Scientist: Which surface of the toxin RelE2, from Pseudomonadota, does this antibody Fv cover? Here are the sequences.

Target: MTVGIEVIWLPVAIEQLLSIIDHISGDNPVAAVELAQTIRAAADTLTRYPNRYRAGRINGTRELVVKPNYIIVYRVTDRVEILRVRHARRQHL

Starting design: VH: QITLKESGPTLVKPTQTLTLTCTVSGFSLSYGYGNWIRQPPGKALEWLGVIHQAGIKNYNAAFMSRLTITKDNSKNQVVLTMNNMDPVDTATYYCARYEVGPIDTLKDYWGQGTLVTVSS VL: DIQMTQSPSSLSASVGDRVTITCKASQDIVYFLAWYQQKPGKAPKLLIYDATNRYTGVPDRFSGSGYGTDFTFTISSLQPEDIATYFCQQAYSYPHTFGQGTKLEIK

Folding the sequences together gives this model.
């Protein structure tokens, strides 16, 4: 049996991923698609390592940094819930 | 400066179709999205729907049988069409850009609102 | 649909008072809760987003707290210009839904 926990994208997180794609697509639609794929693949790693990454700003949340510029905010219950995808504006510079 | 302005005010008769236009200034709709929200007199706000940058739409199920939201990027306009108007649809209608995007800088812009009156 | 229930529906307070308004969601909305101020004849103005973050230009006397289903909005020292209706809005899922509002008056 796999040890994977289910990863669920909440509606608000999907909307934010779409906003990232929209923001980049005006200048570089190929890079927008590649970034979306990278963010999704990173979230999928949480099936095996849900508690690996740092605690988030809000109690009960965690943060996975995807490339220096993007952060997946999630929480772990009986599954992994992707709450938000945001741009890490100069947070890691 | 970013501004949103709804067309109107509008008087419609029951069963008629409402068309409202939101004209956006200060940014290009090619890179943004728009919400329509209404407020009946003395009542809570009701979210009607949204059109995203790429044209993807989400509607409130309570209205989706008679509601259409479109945008015209060349005119920088978001358009609300609502069929079969009824007096209970009398409200102030707002277009709004509520952005909870990937950028830490949240942007929340509302038009001034436009009164739509539905009466014989 | 997620229902947002505010309390109280109206409130009267003096300048300088601490004012507290609560909002309860019918299901877990994590922290996806906003507080708006609306004056008569005007569009709503965002004060607090993500339950606790002040929007740009919002005075320090306005604050929010909460997580899950129970949320609180506070004005630490009421000012005359704070006469308005205040309401919460969840942005956790579509349709985005709003509380019925709290009408705040100054004695």
């Amino acid at each position: 049996m796999t040890v994977g926990i289910e990863v669920i994208w909440l509606p608000v997180a999907i909307e934010q991923l779409l906003s990232i794609i929209d923001h980049i697509s005006g200048d570089n639609p190929v890079a927008a698609v590649e970034l979306a794929q990278t963010i999704r693949a990173a979230a999928d790693t949480l099936t095996r390592y849900p508690n690996r990454y740092r605690a988030g700003r809000i109690n009960g949340t965690r943060e996975l940094v995807v490339k220096p510029n993007y952060i997946i905010v999630y929480r772990v219950t009986d599954r992994v819930e992707i709450l938000r995808v945001r741009h890490a504006r100069r947070q890691h510079l | 400066q970013i501004t949103l302005k709804e067309s109107g005010p509008t008087l419609v008769k029951p069963t008629q179709t409402l068309t409202l236009t939101c004209t956006v200034s200060g940014f290009s709709l090619s890179y943004g999205y728009g919400n329509w929200i209404r407020q009946p007199p003395g009542k809570a706000l009701e979210w009607l729907g949204v059109i995203h940058q790429a044209g993807i739409k989400n509607y409130n199920a309570a209205f989706m049988s008679r509601l259409t939201i479109t945008k015209d990027n060349s005119k920088n306009q978001v358009v609300l069409t609502m069929n079969n108007m009824d007096p209970v649809d009398t409200a102030t209608y707002y277009c709004a850009r509520y952005e909870v995007g990937p950028i830490d800088t949240l942007k929340d812009y509302w038009g001034q609102g436009t009164l739509v009156t539905v009466s014989s | 649909d997620i229902q947002m229930t505010q309390s109280p529906s109206s409130l009267s307070a003096s300048v300088g008072d601490r004012v507290t308004i609560t909002c309860k969601a019918s299901q877990d909305i994590v922290y996806f809760l906003a507080w708006y101020q609306q004056k008569p004849g005007k569009a709503p103005k965002l004060l607090i987003y993500d339950a606790t973050n002040r929007y740009t230009g919002v005075p320090d006397r306005f604050s929010g707290s909460g997580y899950g289903t129970d949320f609180t909005f506070t004005i630490s020292s009421l000012q005359p210009e704070d006469i308005a209706t205040y309401f919460c809005q969840q942005a956790y899922s579509y349709p985005h839904t709003f509380g019925q509002g709290t009408k705040l008056e100054i004695k």

Colleague: It covers a helix and the neighbouring strands and loops, where hydrophobic patches lie among charged side chains. None of these binders has been made or assayed; structures and outcomes alike are predictions. Numbering is sequential along each chain. Binder residues carry VH or VL, and unprefixed residues are the target's.

Scientist: Do VH V100A and VL D28P together make the binder less effective?

Colleague: Yes, far less, by prediction. VH V100 in CDR-H3 rests against Q16, and VL D28 in CDR-L1 forms a salt bridge with R75. The variant has no reliable pose, and neither substitution can be blamed alone. The starting design remains our baseline, the best so far.

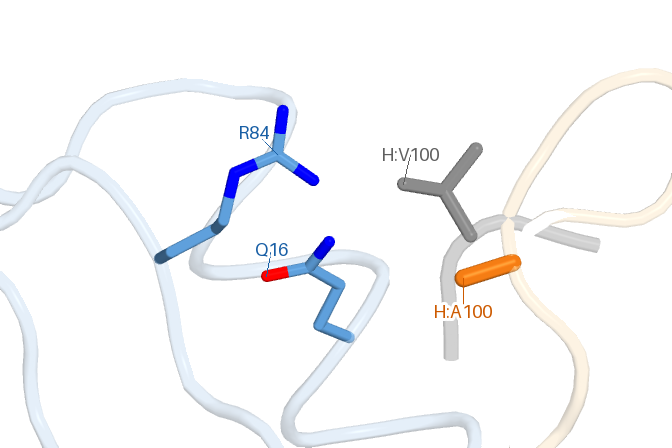
VH V100A near Q16 and R84, with the old side chain gray, the new one orange and target residues blue. In every panel, a dashed line is a polar contact in that particular model; the description keeps to bonds found in a majority of the models.

Scientist: Would VH Y98R with VH P102H bind any differently?

Colleague: Yes, more strongly in the model, so both enter the baseline. In CDR-H3, neither residue at VH 98 holds a steady target contact. VH H102 keeps proline's packing against S19 and I20 but loses its contacts with H87. That leaves the gain unexplained.

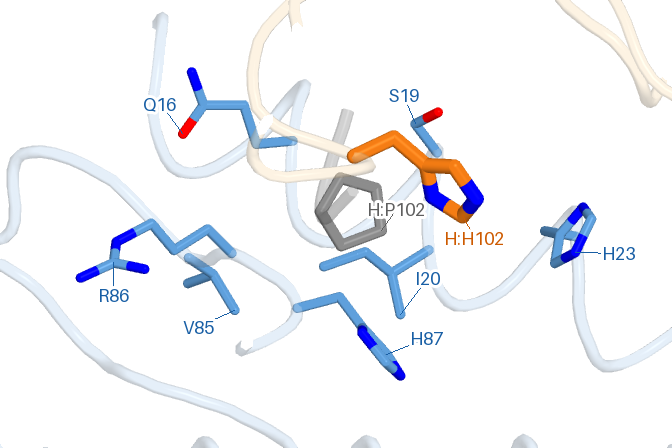
VH P102H near S19, I20, H23 and H87.

Scientist: How would VH H102Y fare?

Colleague: Likely on par with the baseline, which stays. Tyrosine keeps I20, gives up S19, and packs against and hydrogen-bonds to H23 and H87. Losses elsewhere, including a salt bridge from VH D104 to R89, may offset this.

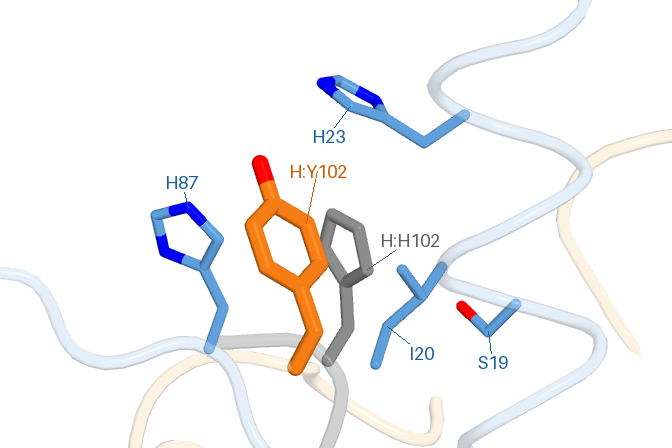
VH H102Y with S19, I20, H23 and H87.

Scientist: Is VH A54R predicted to strengthen or weaken binding?

Colleague: Neither, so alanine stays. This CDR-H2 position goes from touching D22 to forming a salt bridge with it, while VH D104 loses its bridge to R89. One charge pair may simply replace another.

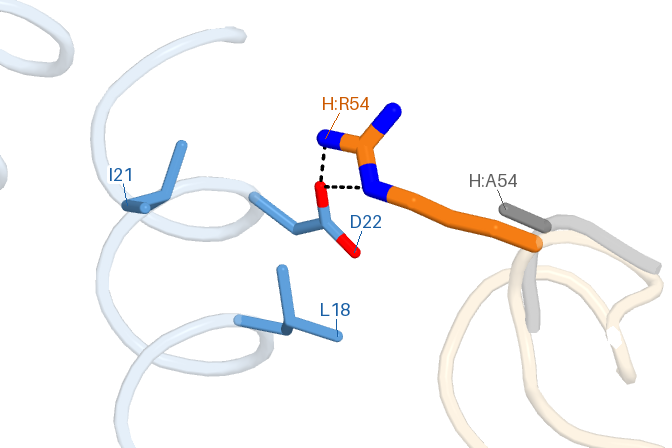
VH A54R near L18, I21 and D22, with the old binder laid onto the new pose.

Scientist: Do VH Y33V and VH Q53G make the binder less effective?

Colleague: No, it is predicted to be about as effective, and neither is kept. VH Y33 in CDR-H1 only grazes S19, and valine makes no lasting contact. Glycine at VH 53 replaces packing against D22 with a backbone hydrogen bond to it, perhaps an even exchange.

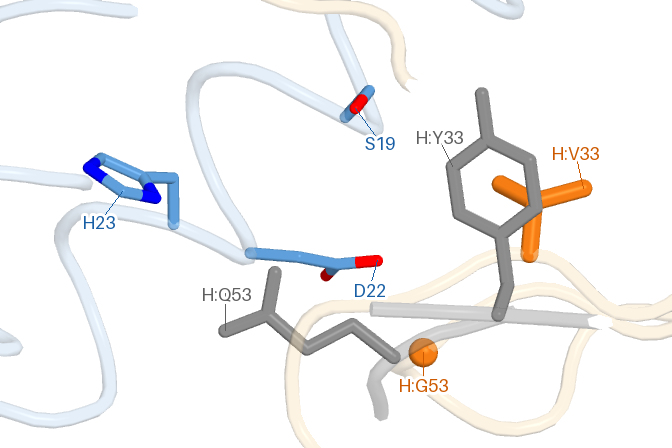
VH Q53G and VH Y33V near S19, D22 and H23.

Scientist: Would VH G101R with VL S93Y change binding?

Colleague: Yes, predicted binding is far weaker, and both are dropped. VH G101 lightly touches Q16, R84, V85 and R86, while VL S93 in CDR-L3 brushes P11. Arginine may not fit where glycine sits, but with paired substitutions and no dependable pose, that is conjecture.

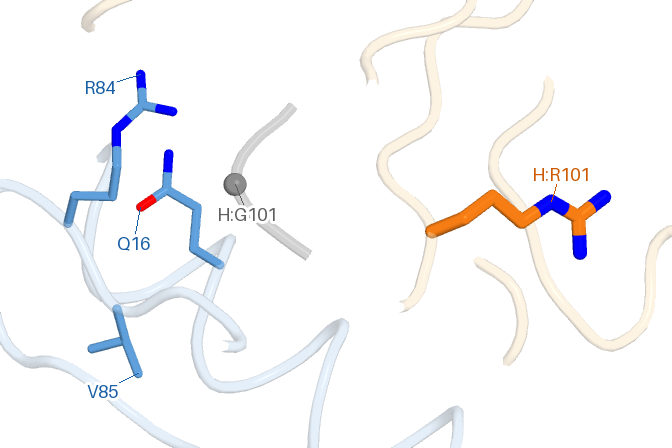
VH G101R near Q16, R84 and V85, with the variant laid onto the earlier pose.

Scientist: How would the binder fare carrying VH Y31F and VH H102P?

Colleague: Probably level with the baseline, which stands. VH 31 in CDR-H1 goes from skimming H23 to lying against D22. Proline keeps I20, loses S19 and restores the backbone hydrogen bond with H87, while VH D104 lets go of R89.

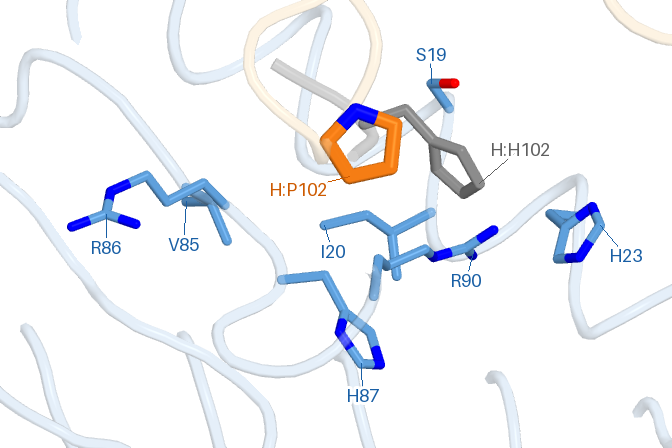
VH H102P near S19, I20, H23 and H87.

Scientist: Does VH A54F strengthen or weaken predicted binding?

Colleague: It strengthens it and joins the baseline. Where alanine touches D22, phenylalanine reaches L18 and I21 on the helix, and neighbouring VH Q53 gains a hydrogen bond to the L18 backbone. Since arginine brings no gain here, covering hydrophobic surface seems to matter more than pairing charges.

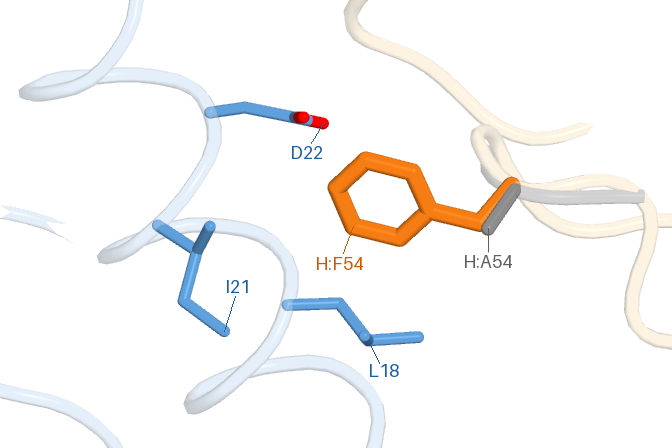
VH A54F near L18, I21 and D22, with the old binder laid onto the new pose.

Scientist: Does VH H102A render the binder less effective?

Colleague: Yes, according to the prediction, so histidine stays. In this baseline it lies against I20, H23 and H87, with a backbone hydrogen bond to H87. Alanine retains only I20. It is probably too small for a space that the rings of histidine, tyrosine and proline can fill.

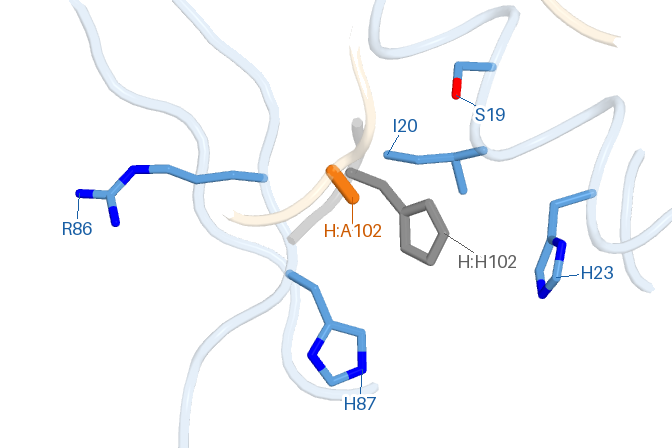
VH H102A with I20, H23 and H87.

Scientist: Would VH F54W bind any differently?

Colleague: Essentially no differently in the model, and phenylalanine remains. Tryptophan holds I21 but loses L18, so the larger ring appears to be tolerated without adding anything.

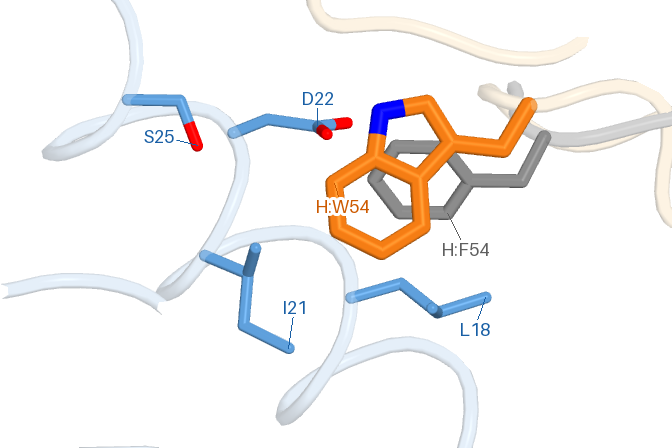
VH F54W near L18, I21, D22 and S25.

Scientist: How would VH E99H compare with the baseline?

Colleague: Likely far worse, so glutamate stays. Neither side chain contacts the target steadily, yet VH Q53, VH F54 and VH V100 lose their packing against L18, I21 and V12, respectively. Glutamate may support the shape of CDR-H3 and so help seat the binder on the helix.

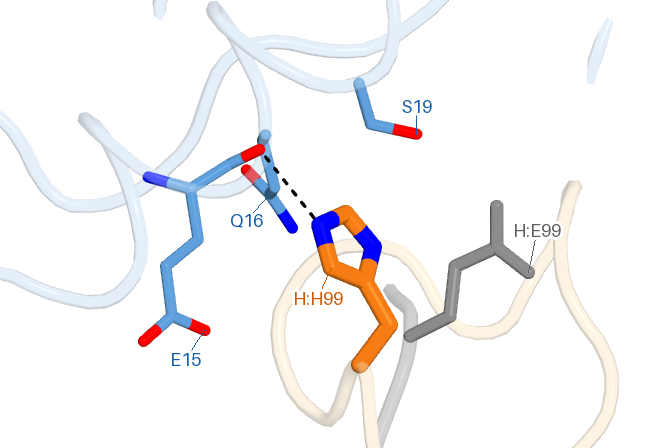
VH E99H near E15, Q16 and S19.

Scientist: Is VL F32Y expected to strengthen or weaken binding?

Colleague: It is predicted to weaken it and is set aside. Both rings at this CDR-L1 position contact L10, V12 and L83, and tyrosine adds a hydrogen bond to the L83 backbone. However, VL Y67 loses its bond to R75, and VH F54 leaves I21. Accommodating a hydroxyl in this hydrophobic patch may shift the binder.

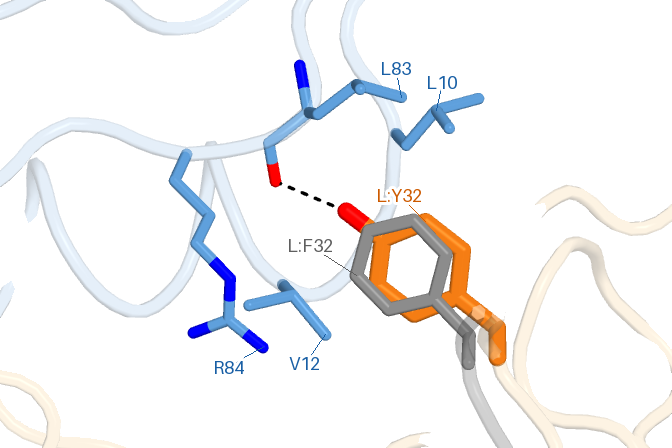
VL F32Y with L10, V12, L83 and R84.

Scientist: Does VL Y94V make the binder less effective?

Colleague: Yes, modelled binding is weaker, so tyrosine stays. From CDR-L3 it rests on P11 and hydrogen-bonds to E15. Valine does neither, presumably because it is short and lacks a hydroxyl.

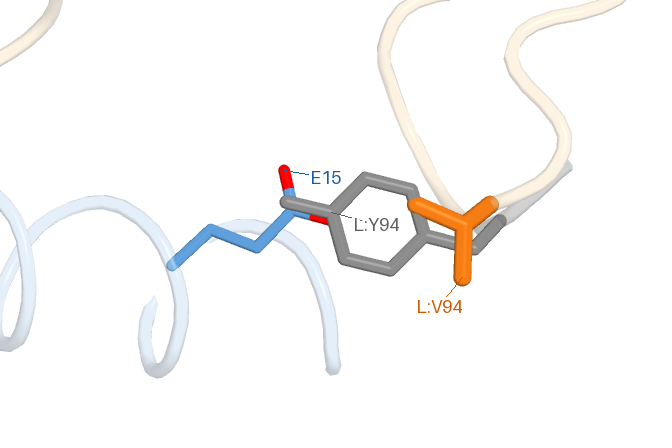
VL Y94V near E15, with the old binder laid onto the new pose.

Scientist: Would VL T52S alter binding?

Colleague: Not appreciably, by prediction, and the baseline stands. Neither residue at this CDR-L2 position engages the target consistently, so removing a methyl group probably matters little.

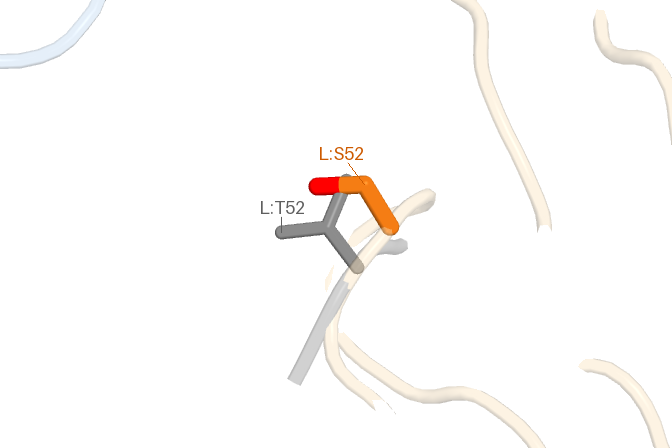
VL T52S, with no target residue close enough to draw.

Scientist: Were the binder to carry VH H52L, how would it fare?

Colleague: Likely better, and this becomes the baseline. Leucine in CDR-H2 meets E15 and L18 just as histidine does, but its nonpolar side chain may suit L18 better. Elsewhere, framework residue VL Y67 regains I58 and VL H96 picks up P11.

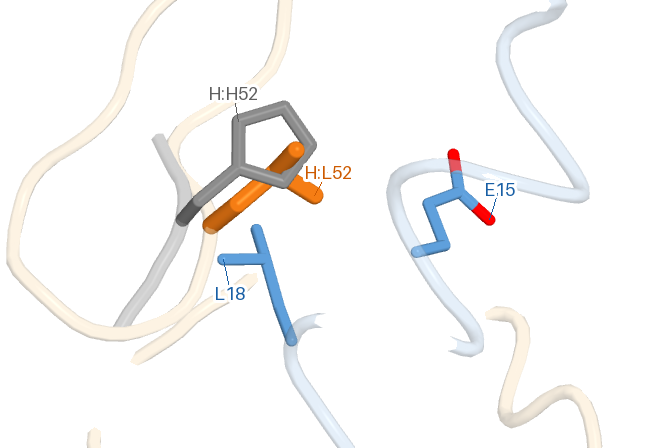
VH H52L with E15 and L18.

Scientist: Does VH L52F strengthen or weaken predicted binding?

Colleague: It weakens it greatly, so leucine stays. Phenylalanine keeps E15 but loses L18, and hydrogen bonds from VL Y31 to R84 and VL Y92 to R79 disappear. A ring bulkier than histidine or leucine may push the interface out of alignment.

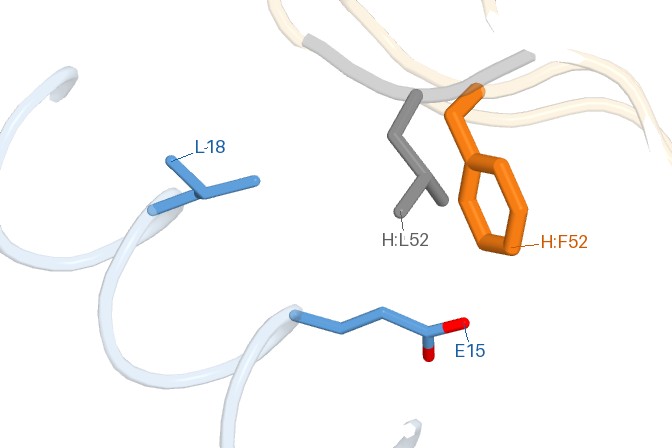
VH L52F with E15 and L18.

Scientist: Does VL A91Y render the binder less effective?

Colleague: No, it is predicted to be more effective, and the substitution is kept. Alanine in CDR-L3 scarcely reaches P11 and V12, whereas tyrosine settles against V12. Filling that space seems to outweigh the lost contact between VL H96 and P11.

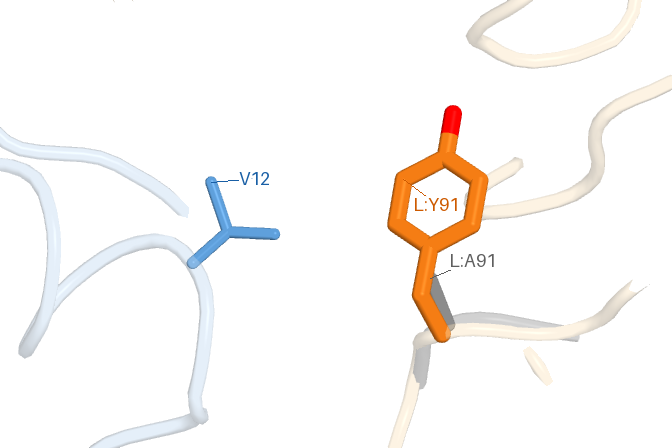
VL A91Y beside V12.

Scientist: Would VH H102P alone change binding from this baseline?

Colleague: No, predicted binding is about the same, and histidine stays. Proline packs against I20 in place of H23 and H87, preserving the backbone hydrogen bond with H87. This hints that VH Y98R matters in the earlier paired gain, though no trial has it alone.

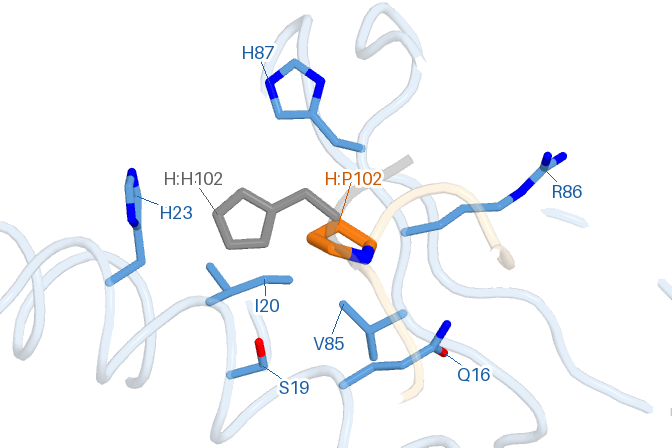
VH H102P near I20, H23 and H87.

Scientist: Which design ranks highest overall?

Colleague: The one carrying VH H52L, VH A54F, VH Y98R, VH P102H and VL A91Y. It is predicted to bind far better than the start, with a confidently modelled interface.

Final design: VH: QITLKESGPTLVKPTQTLTLTCTVSGFSLSYGYGNWIRQPPGKALEWLGVILQFGIKNYNAAFMSRLTITKDNSKNQVVLTMNNMDPVDTATYYCARREVGHIDTLKDYWGQGTLVTVSS VL: DIQMTQSPSSLSASVGDRVTITCKASQDIVYFLAWYQQKPGKAPKLLIYDATNRYTGVPDRFSGSGYGTDFTFTISSLQPEDIATYFCQQYYSYPHTFGQGTKLEIK

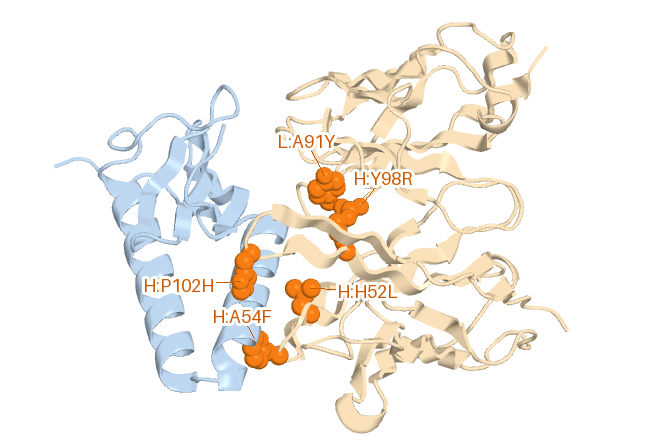
The whole final complex, with the target pale blue, the binder pale orange and side chains that differ from the start as orange spheres.

Scientist: What does this target want from a binder?

Colleague: Along the helix, the predictions favor hydrophobic side chains of fitting size: leucine at VH 52 against L18, an aromatic at VH 54 reaching I21, and tyrosine at VL 91 on V12. They also favor phenylalanine at VL 32 against V12 and L83, tyrosine at VL 94 bonding to E15, and histidine, proline or tyrosine at VH 102 beside H87.

On the strands, VL D28, VL D50 and VH D104 pair with R75, R84 and R86, respectively, although no trial isolates their contributions.

The predictions argue against shrinking VH 102 or VL 94, placing phenylalanine at VH 52, or adding a hydroxyl at VL 32, and against the pairs VH V100A with VL D28P and VH G101R with VL S93Y. They also favor keeping VH E99, even though it has no steady contact with the target.